Q: A phenylalanine near the start of the target, an archaeal ArsR family transcriptional regulator, sits among side chains from two loops of a nanobody. How do mutations in that nanobody affect the fit?

Target: MRDLVSTFGRSPRVLVLDFLLNNSTIDYCKSDIAARTGISRATLELFWNELIKTNIITRTRKIGRAEMYKLNKELPLVQKLMKLTNKKGDKK

Starting nanobody: QVQLQESGGGLVQPGGSLRLSCAASGLTINYSLMSWYRQAPGKERELVATTNGSGSYTQYADSVKGRFTISRDNAKNTVSLQMNSLKPEDTAVYYCNLIKFTRYGLEEYWGQGTQVTVSS

This is the structural model for those sequences.
Amino acid sequence: MRDLVSTFGRSPRVLVLDFLLNNSTIDYCKSDIAARTGISRATLELFWNELIKTNIITRTRKIGRAEMYKLNKELPLVQKLMKLTNKKGDKK
Amino acid sequence: QVQLQESGGGLVQPGGSLRLSCAASGLTINYSLMSWYRQAPGKERELVATTNGSGSYTQYADSVKGRFTISRDNAKNTVSLQMNSLKPEDTAVYYCNLIKFTRYGLEEYWGQGTQVTVSS
């Protein structure tokens, strides 16, 4: 398990990225991301377009009216974070 | 603006030591992921060492483990790499790297690099 908070401090941006790095195999809608990270939808809206514009998240599909997103594992910066923070958090 | 400046490179004989330093300006290094990378001629850039925001966690490439030590001094805004028992295979340009969340999002910065040459 990764722990970005110890590296980058505790902030809404860090909480969202930390969640996505630890849950990178499936996609989520915007409301799920807010709920699962414990931040308000209003707070997520403050930087949502930044996540898309920087390609940190990618849209995967549409389910009804909901757009689904997941971590962009092809982005070099994301790959670097996964490698550099993916340690020993898999303690049993 | 934001700059990372490496220093401490040079020519050293096998078995020798060097200490690299990376000074940051234009932002503070607290709450950042700081790393050293290296690139030898004809090879891809590779991670050498990394340290988290407090310096409490470090990671090393297997090829340097036990010989190199990364350390950070947040008060002086620097990160260092102590390189002991140097081998010809350590010859490369060494780059300082910083990843940080800023008010503009997740950003990455590179230094210009410093040459390390290990040769008899």

A: The structures and outcomes that follow are all computed predictions about the interface, not measurements. That phenylalanine is target Phe8, numbered sequentially along its chain, as the nanobody's residues are. Each variant is made from the running best and compared with it.

Q: In the binder's CDR1, Ser32 shares a backbone hydrogen bond with target Thr7. What does serine 32 to histidine do?

A: The variant ranks far lower and is dropped. Its pose is too uncertain to show new contacts, though the ring may be too bulky this close to the target.

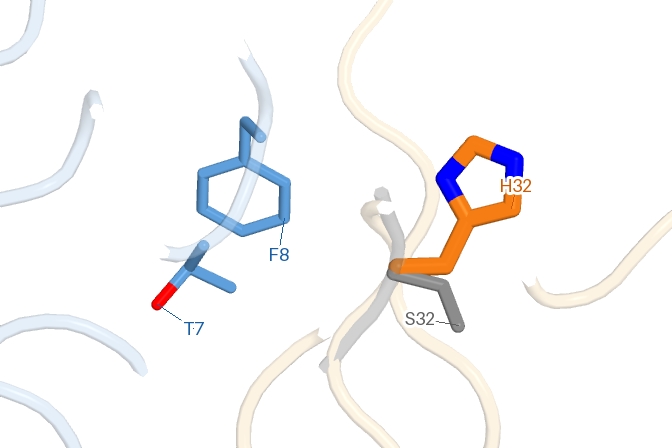
Serine 32 to histidine, with the old side chain gray, the new one orange and target Thr7 and Phe8 blue, overlaid on the earlier pose. The close-ups each come from a single predicted structure, whose polar contacts are dashed; only those that persist from model to model count as bonds in the text.

Q: Leu106 in CDR3 rests against target Leu77 and Leu81. What about leucine 106 to arginine?

A: Predicted affinity decreases sharply, so leucine stays. No reliable pose emerges, but a charge probably suits those two hydrophobic neighbours poorly.

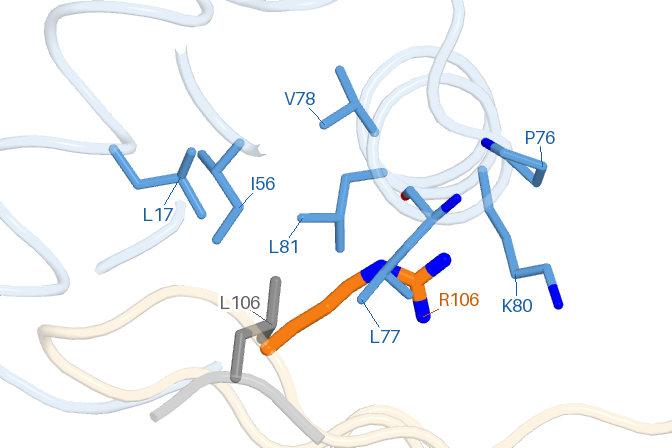
Leucine 106 to arginine, overlaid on the earlier pose near target Leu77 and Leu81.

Q: And tyrosine 31 to phenylalanine, where CDR1 lies against target Phe8 and Gly9?

A: The ranking hardly moves, and tyrosine stays. Phenylalanine keeps both contacts, suggesting that the hydroxyl adds little.

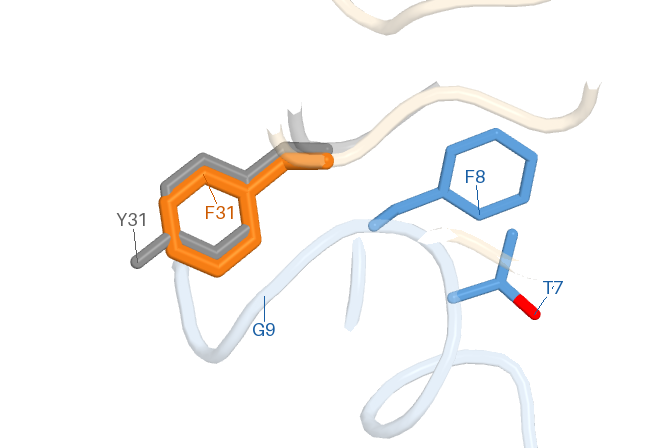
Tyrosine 31 to phenylalanine, beside target Phe8 and Gly9.

Q: Ser35 in CDR1 only grazes target Leu84. How does serine 35 to aspartate fare?

A: It is a poorer predicted binder and is set aside. Aspartate forms a salt bridge with target Lys80, which also gains a hydrogen bond from binder Asn97, while binder Tyr57 meets target Arg2. These gains don't explain the decline; partly burying a charge may cost more than they return.

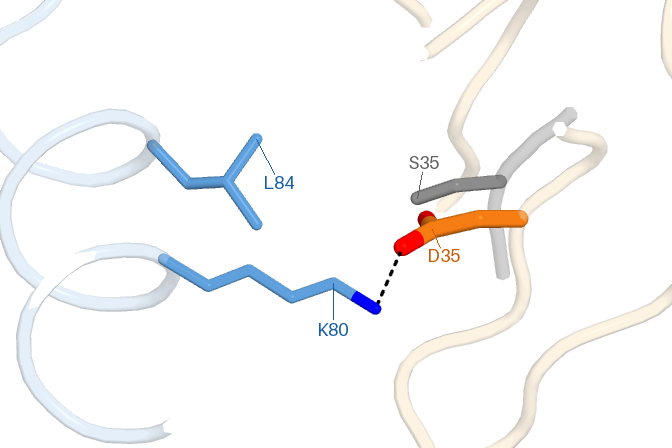
Serine 35 to aspartate, with target Lys80 and Leu84.

Q: What about serine 35 to tryptophan, at that same light contact?

A: This ranks lower too, and its placement is uncertain. Serine stays, perhaps because the space suits something small and neutral.

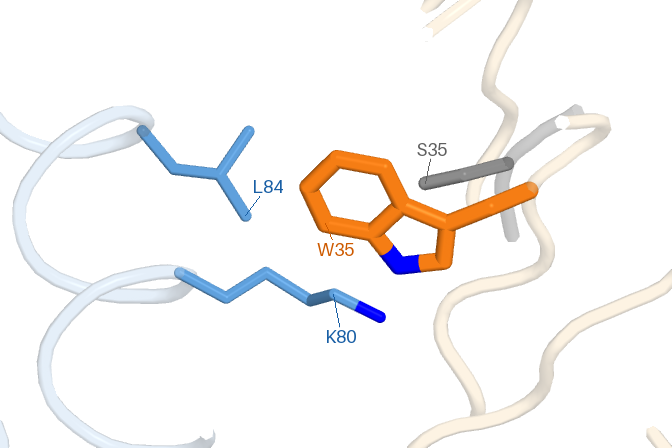
Serine 35 to tryptophan, with target Lys80 and Leu84.

Q: Asn52 in CDR2 touches target Thr7. What follows from asparagine 52 to arginine?

A: The modelled interaction gets stronger, making this the running best. Arginine keeps target Thr7, reaches Thr85 and hydrogen-bonds to the backbone of Leu84 and Asn86. Its long, positive side chain probably suits the carbonyls exposed where that helix ends. Nearby, binder Thr58 gains a backbone hydrogen bond with target Asp90, and binder Tyr57 and Gln59 meet target Lys91 and Leu84, respectively.

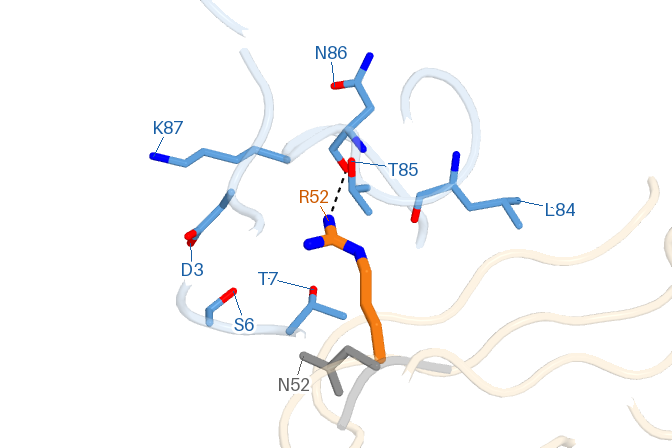
Asparagine 52 to arginine, among target Thr7, Leu84, Thr85 and Asn86.

Q: Back at the ring touching target Phe8 and Gly9, what does tyrosine 31 to serine do?

A: Predicted affinity is about unchanged, and tyrosine stays. Serine touches only target Phe8, and other contacts lapse, including binder Lys65's salt bridge to target Asp90. The ring appears dispensable.

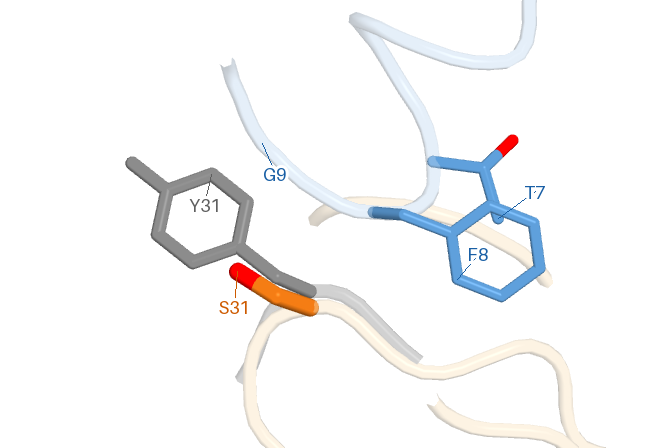
Tyrosine 31 to serine, beside target Phe8 and Gly9.

Q: Thr58 in CDR2 bonds to target Asp90's backbone through both its backbone and its side chain. And threonine 58 to valine?

A: It ranks about level and isn't kept. Valine retains the backbone bond and leans on target Asp90 and Lys92, so the hydroxyl seems unnecessary.

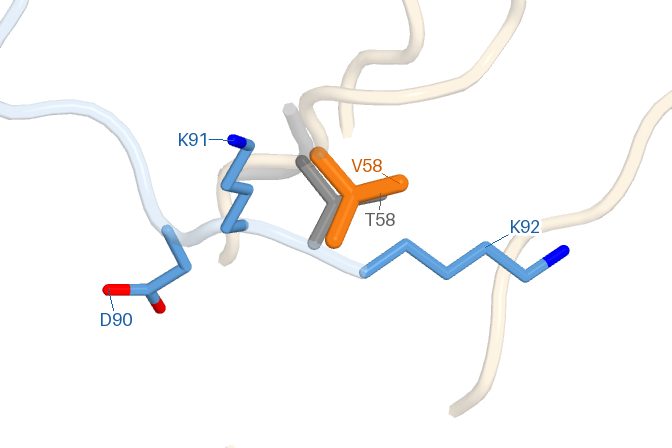
Threonine 58 to valine, with target Asp90 and Lys92.

Q: Take arginine 52 to asparagine, serine 56 to tryptophan and glutamine 59 to histidine together, all in CDR2. Arginine spans target Thr7 and the helix end, serine brushes target Lys91, and glutamine touches target Leu84 and Gly89 while bonding to Lys83's backbone. What happens?

A: By the model, this variant is far less likely to bind, so it is dropped. Asparagine keeps only target Thr7, tryptophan finds no lasting partner, and histidine just skims target Leu84. Losing arginine's bonds plausibly contributes, but the three effects aren't separated.

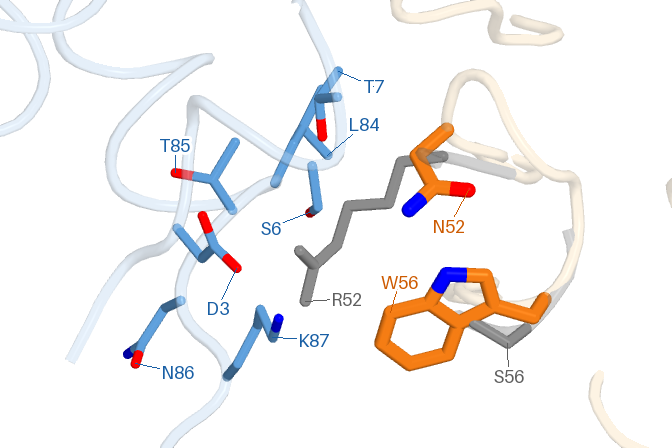
Arginine 52 to asparagine and serine 56 to tryptophan, with target Thr7, Leu84 and Asn86.

Q: Gly53 in CDR2 makes faint contact with target Ser6 and Thr7. What about glycine 53 to serine?

A: The modelled interaction holds steady, and glycine stays. Serine settles against target Thr7, apparently too small a gain to matter.

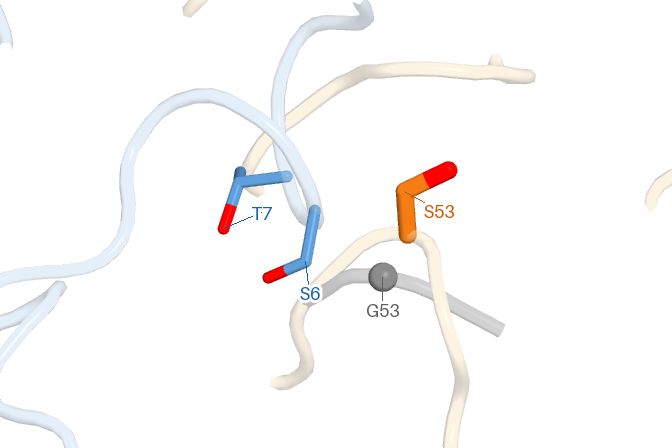
Glycine 53 to serine, beside target Ser6 and Thr7.

Q: What of serine 32 to arginine, tyrosine 57 to methionine and threonine 102 to leucine? Serine bonds to target Thr7's backbone, tyrosine touches target Lys91, and threonine, in CDR3, has no consistent contact.

A: The combination ranks far lower and is discarded. With no dependable pose, the cause is unclear, although the earlier histidine result suggests that bulk at binder position 32 could be responsible.

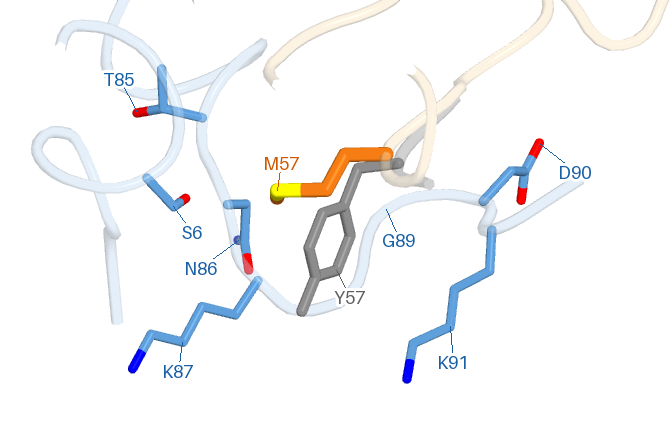
Tyrosine 57 to methionine, overlaid on the earlier pose near target Asp90 and Lys91.

Q: How about threonine 58 to tyrosine, replacing the residue bonded to target Asp90?

A: Predicted affinity scarcely shifts, so threonine remains. Tyrosine keeps the backbone bond and touches target Lys92. As with valine, the main chain seems to matter more than the side chain.

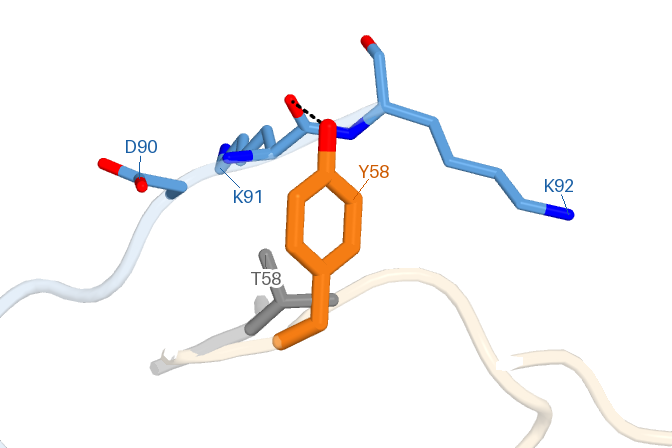
Threonine 58 to tyrosine, with target Asp90 and Lys92.

Q: Gly105 in CDR3 only just reaches target Arg13 and Glu50. What does glycine 105 to leucine do?

A: Predicted affinity increases, and this becomes the running best. Leucine nestles against target Arg13, Glu50, Leu51 and Ile56, probably filling a partly hydrophobic hollow that glycine leaves empty. That apparently outweighs losses elsewhere, including binder Ser32's backbone bond.

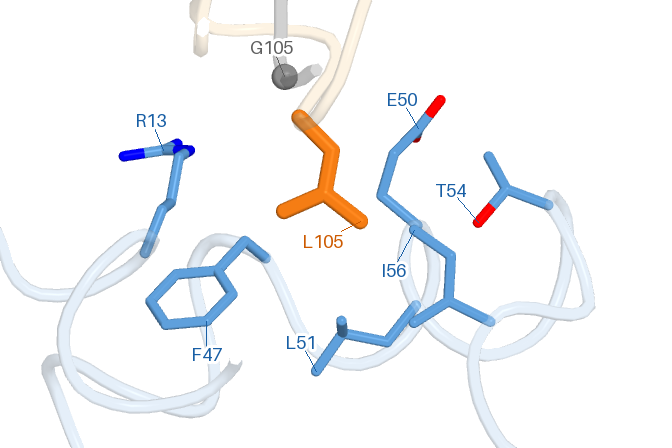
Glycine 105 to leucine, among target Arg13, Glu50, Leu51 and Ile56.

Q: Consider glycine 53 to tyrosine, isoleucine 99 to valine and leucine 106 to glutamate. Glycine skims target Ser6 and Thr7; isoleucine, in CDR3, meets target Phe8, Leu77 and Lys80; leucine covers target Leu77 and Leu81. How does that fare?

A: The modelled interaction gets much weaker, and none is kept. The pose is unresolved and no mutation is isolated, but glutamate, like arginine earlier, would put a charge against hydrophobic surface.

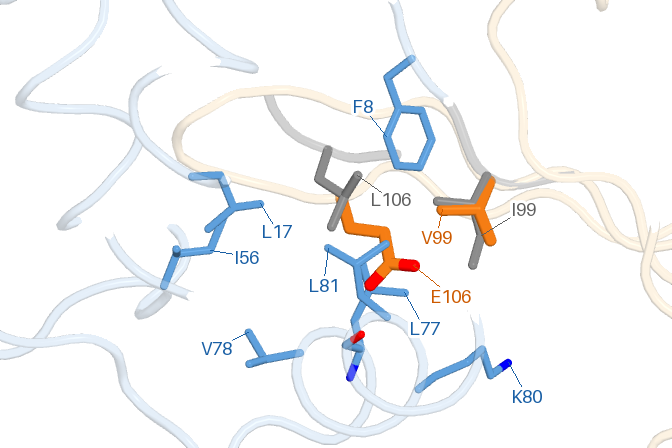
Leucine 106 to glutamate and isoleucine 99 to valine, overlaid on the earlier pose near target Phe8, Leu77 and Leu81.

Q: And leucine 33 to isoleucine, arginine 103 to glutamate and glutamate 107 to arginine? The CDR1 leucine touches target Thr7, Phe8 and Leu84. In CDR3, Arg103 grazes target Arg13 and Glu107 has no regular partner.

A: It is a comparable predicted binder, so the running best stands. Isoleucine keeps the same partners, and the reversed charges still make little or no contact, which may be why they are tolerated.

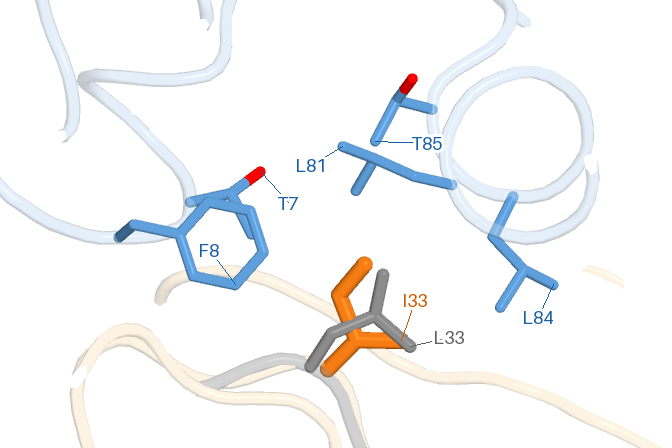
Leucine 33 to isoleucine, with target Thr7, Phe8 and Leu84.

Q: Binder Arg52 touches target Thr7 and Thr85 and bonds to the backbone of Leu84 and Asn86. What about arginine 52 to tryptophan?

A: Predicted affinity decreases steeply, so arginine stays. Tryptophan retains only target Thr7, suggesting that bulk cannot replace arginine's reach and hydrogen bonds.

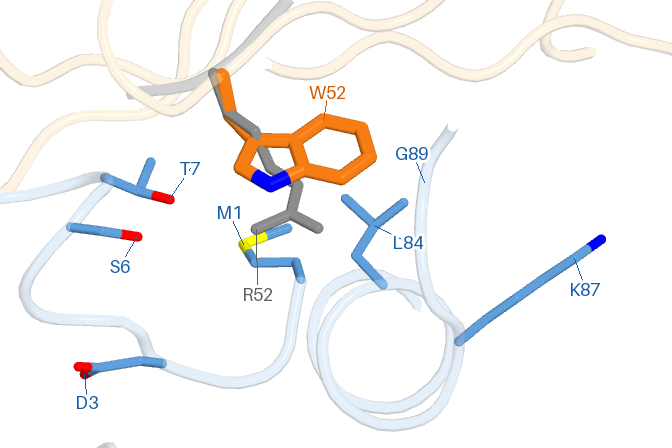
Arginine 52 to tryptophan, near target Thr7 and Leu84.

Q: What happens with leucine 33 to isoleucine, isoleucine 99 to leucine and tyrosine 104 to isoleucine? The first position touches target Thr7, Phe8 and Leu84, the second target Phe8, Leu77 and Lys80, and the third, in CDR3, brushes target Glu50.

A: This variant ranks higher and becomes the running best. Binder Ile33 keeps the same partners, Leu99 shifts to target Leu81, and Ile104 sits more closely against target Glu50. Binder Thr50 and Glu108 also regain packing with target Leu84 and Lys80, respectively. A snugger fit is plausible, but no single mutation can take the credit.

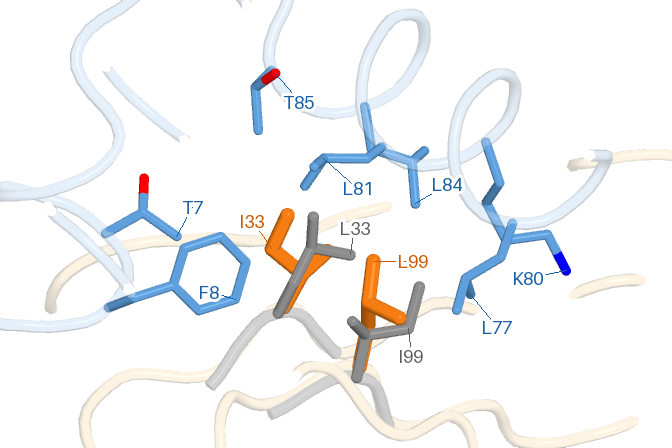
Leucine 33 to isoleucine and isoleucine 99 to leucine, with target Phe8, Leu81 and Leu84.

Q: Binder Tyr57 now only grazes target Asp90. What does tyrosine 57 to histidine do?

A: The ranking is much the same, and tyrosine stays. Histidine makes no persistent contact, and there is probably little here to lose.

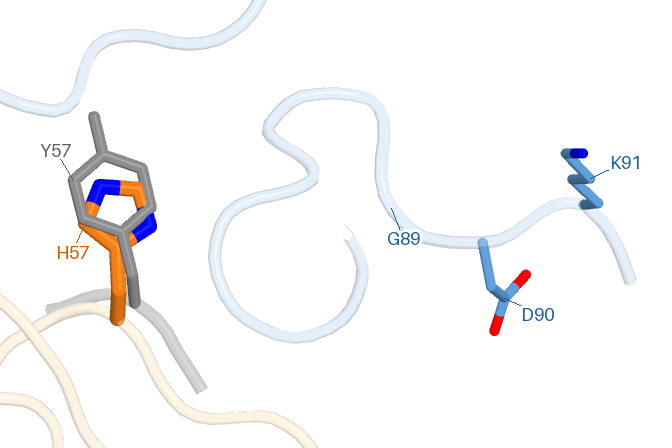
Tyrosine 57 to histidine, near target Gly89, Asp90 and Lys91.

Q: Which design is best overall?

A: The one carrying leucine 33 to isoleucine, asparagine 52 to arginine, isoleucine 99 to leucine, tyrosine 104 to isoleucine and glycine 105 to leucine. It ranks far higher than the start, with a confidently predicted interface.

Its sequence: QVQLQESGGGLVQPGGSLRLSCAASGLTINYSIMSWYRQAPGKERELVATTRGSGSYTQYADSVKGRFTISRDNAKNTVSLQMNSLKPEDTAVYYCNLLKFTRILLEEYWGQGTQVTVSS

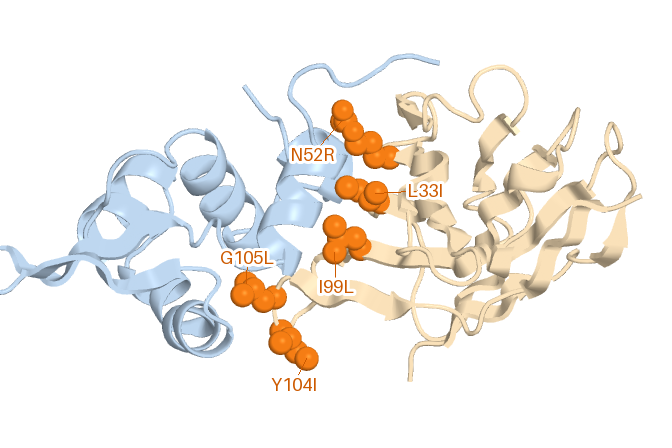
The whole complex, with the target pale blue, the binder pale orange and side chains that differ from the start as orange spheres.

Q: So what does this target want from a binder?

A: The predictions favor hydrophobic cover for target Phe8, Leu77, Leu81 and Leu84, supplied by binder Ile33, Leu99, Phe101 and Leu106, with binder Glu108 pairing with target Lys80 alongside. They also favor leucine at binder position 105, reaching target Leu51 and Ile56, and arginine at binder position 52, bonding to the target backbone at the helix end.

Binder positions 31, 57 and 58 tolerate the single mutations tried. The predictions argue against charge at binder position 106, bulk at 32, aspartate or tryptophan at 35, and giving up the arginine at 52.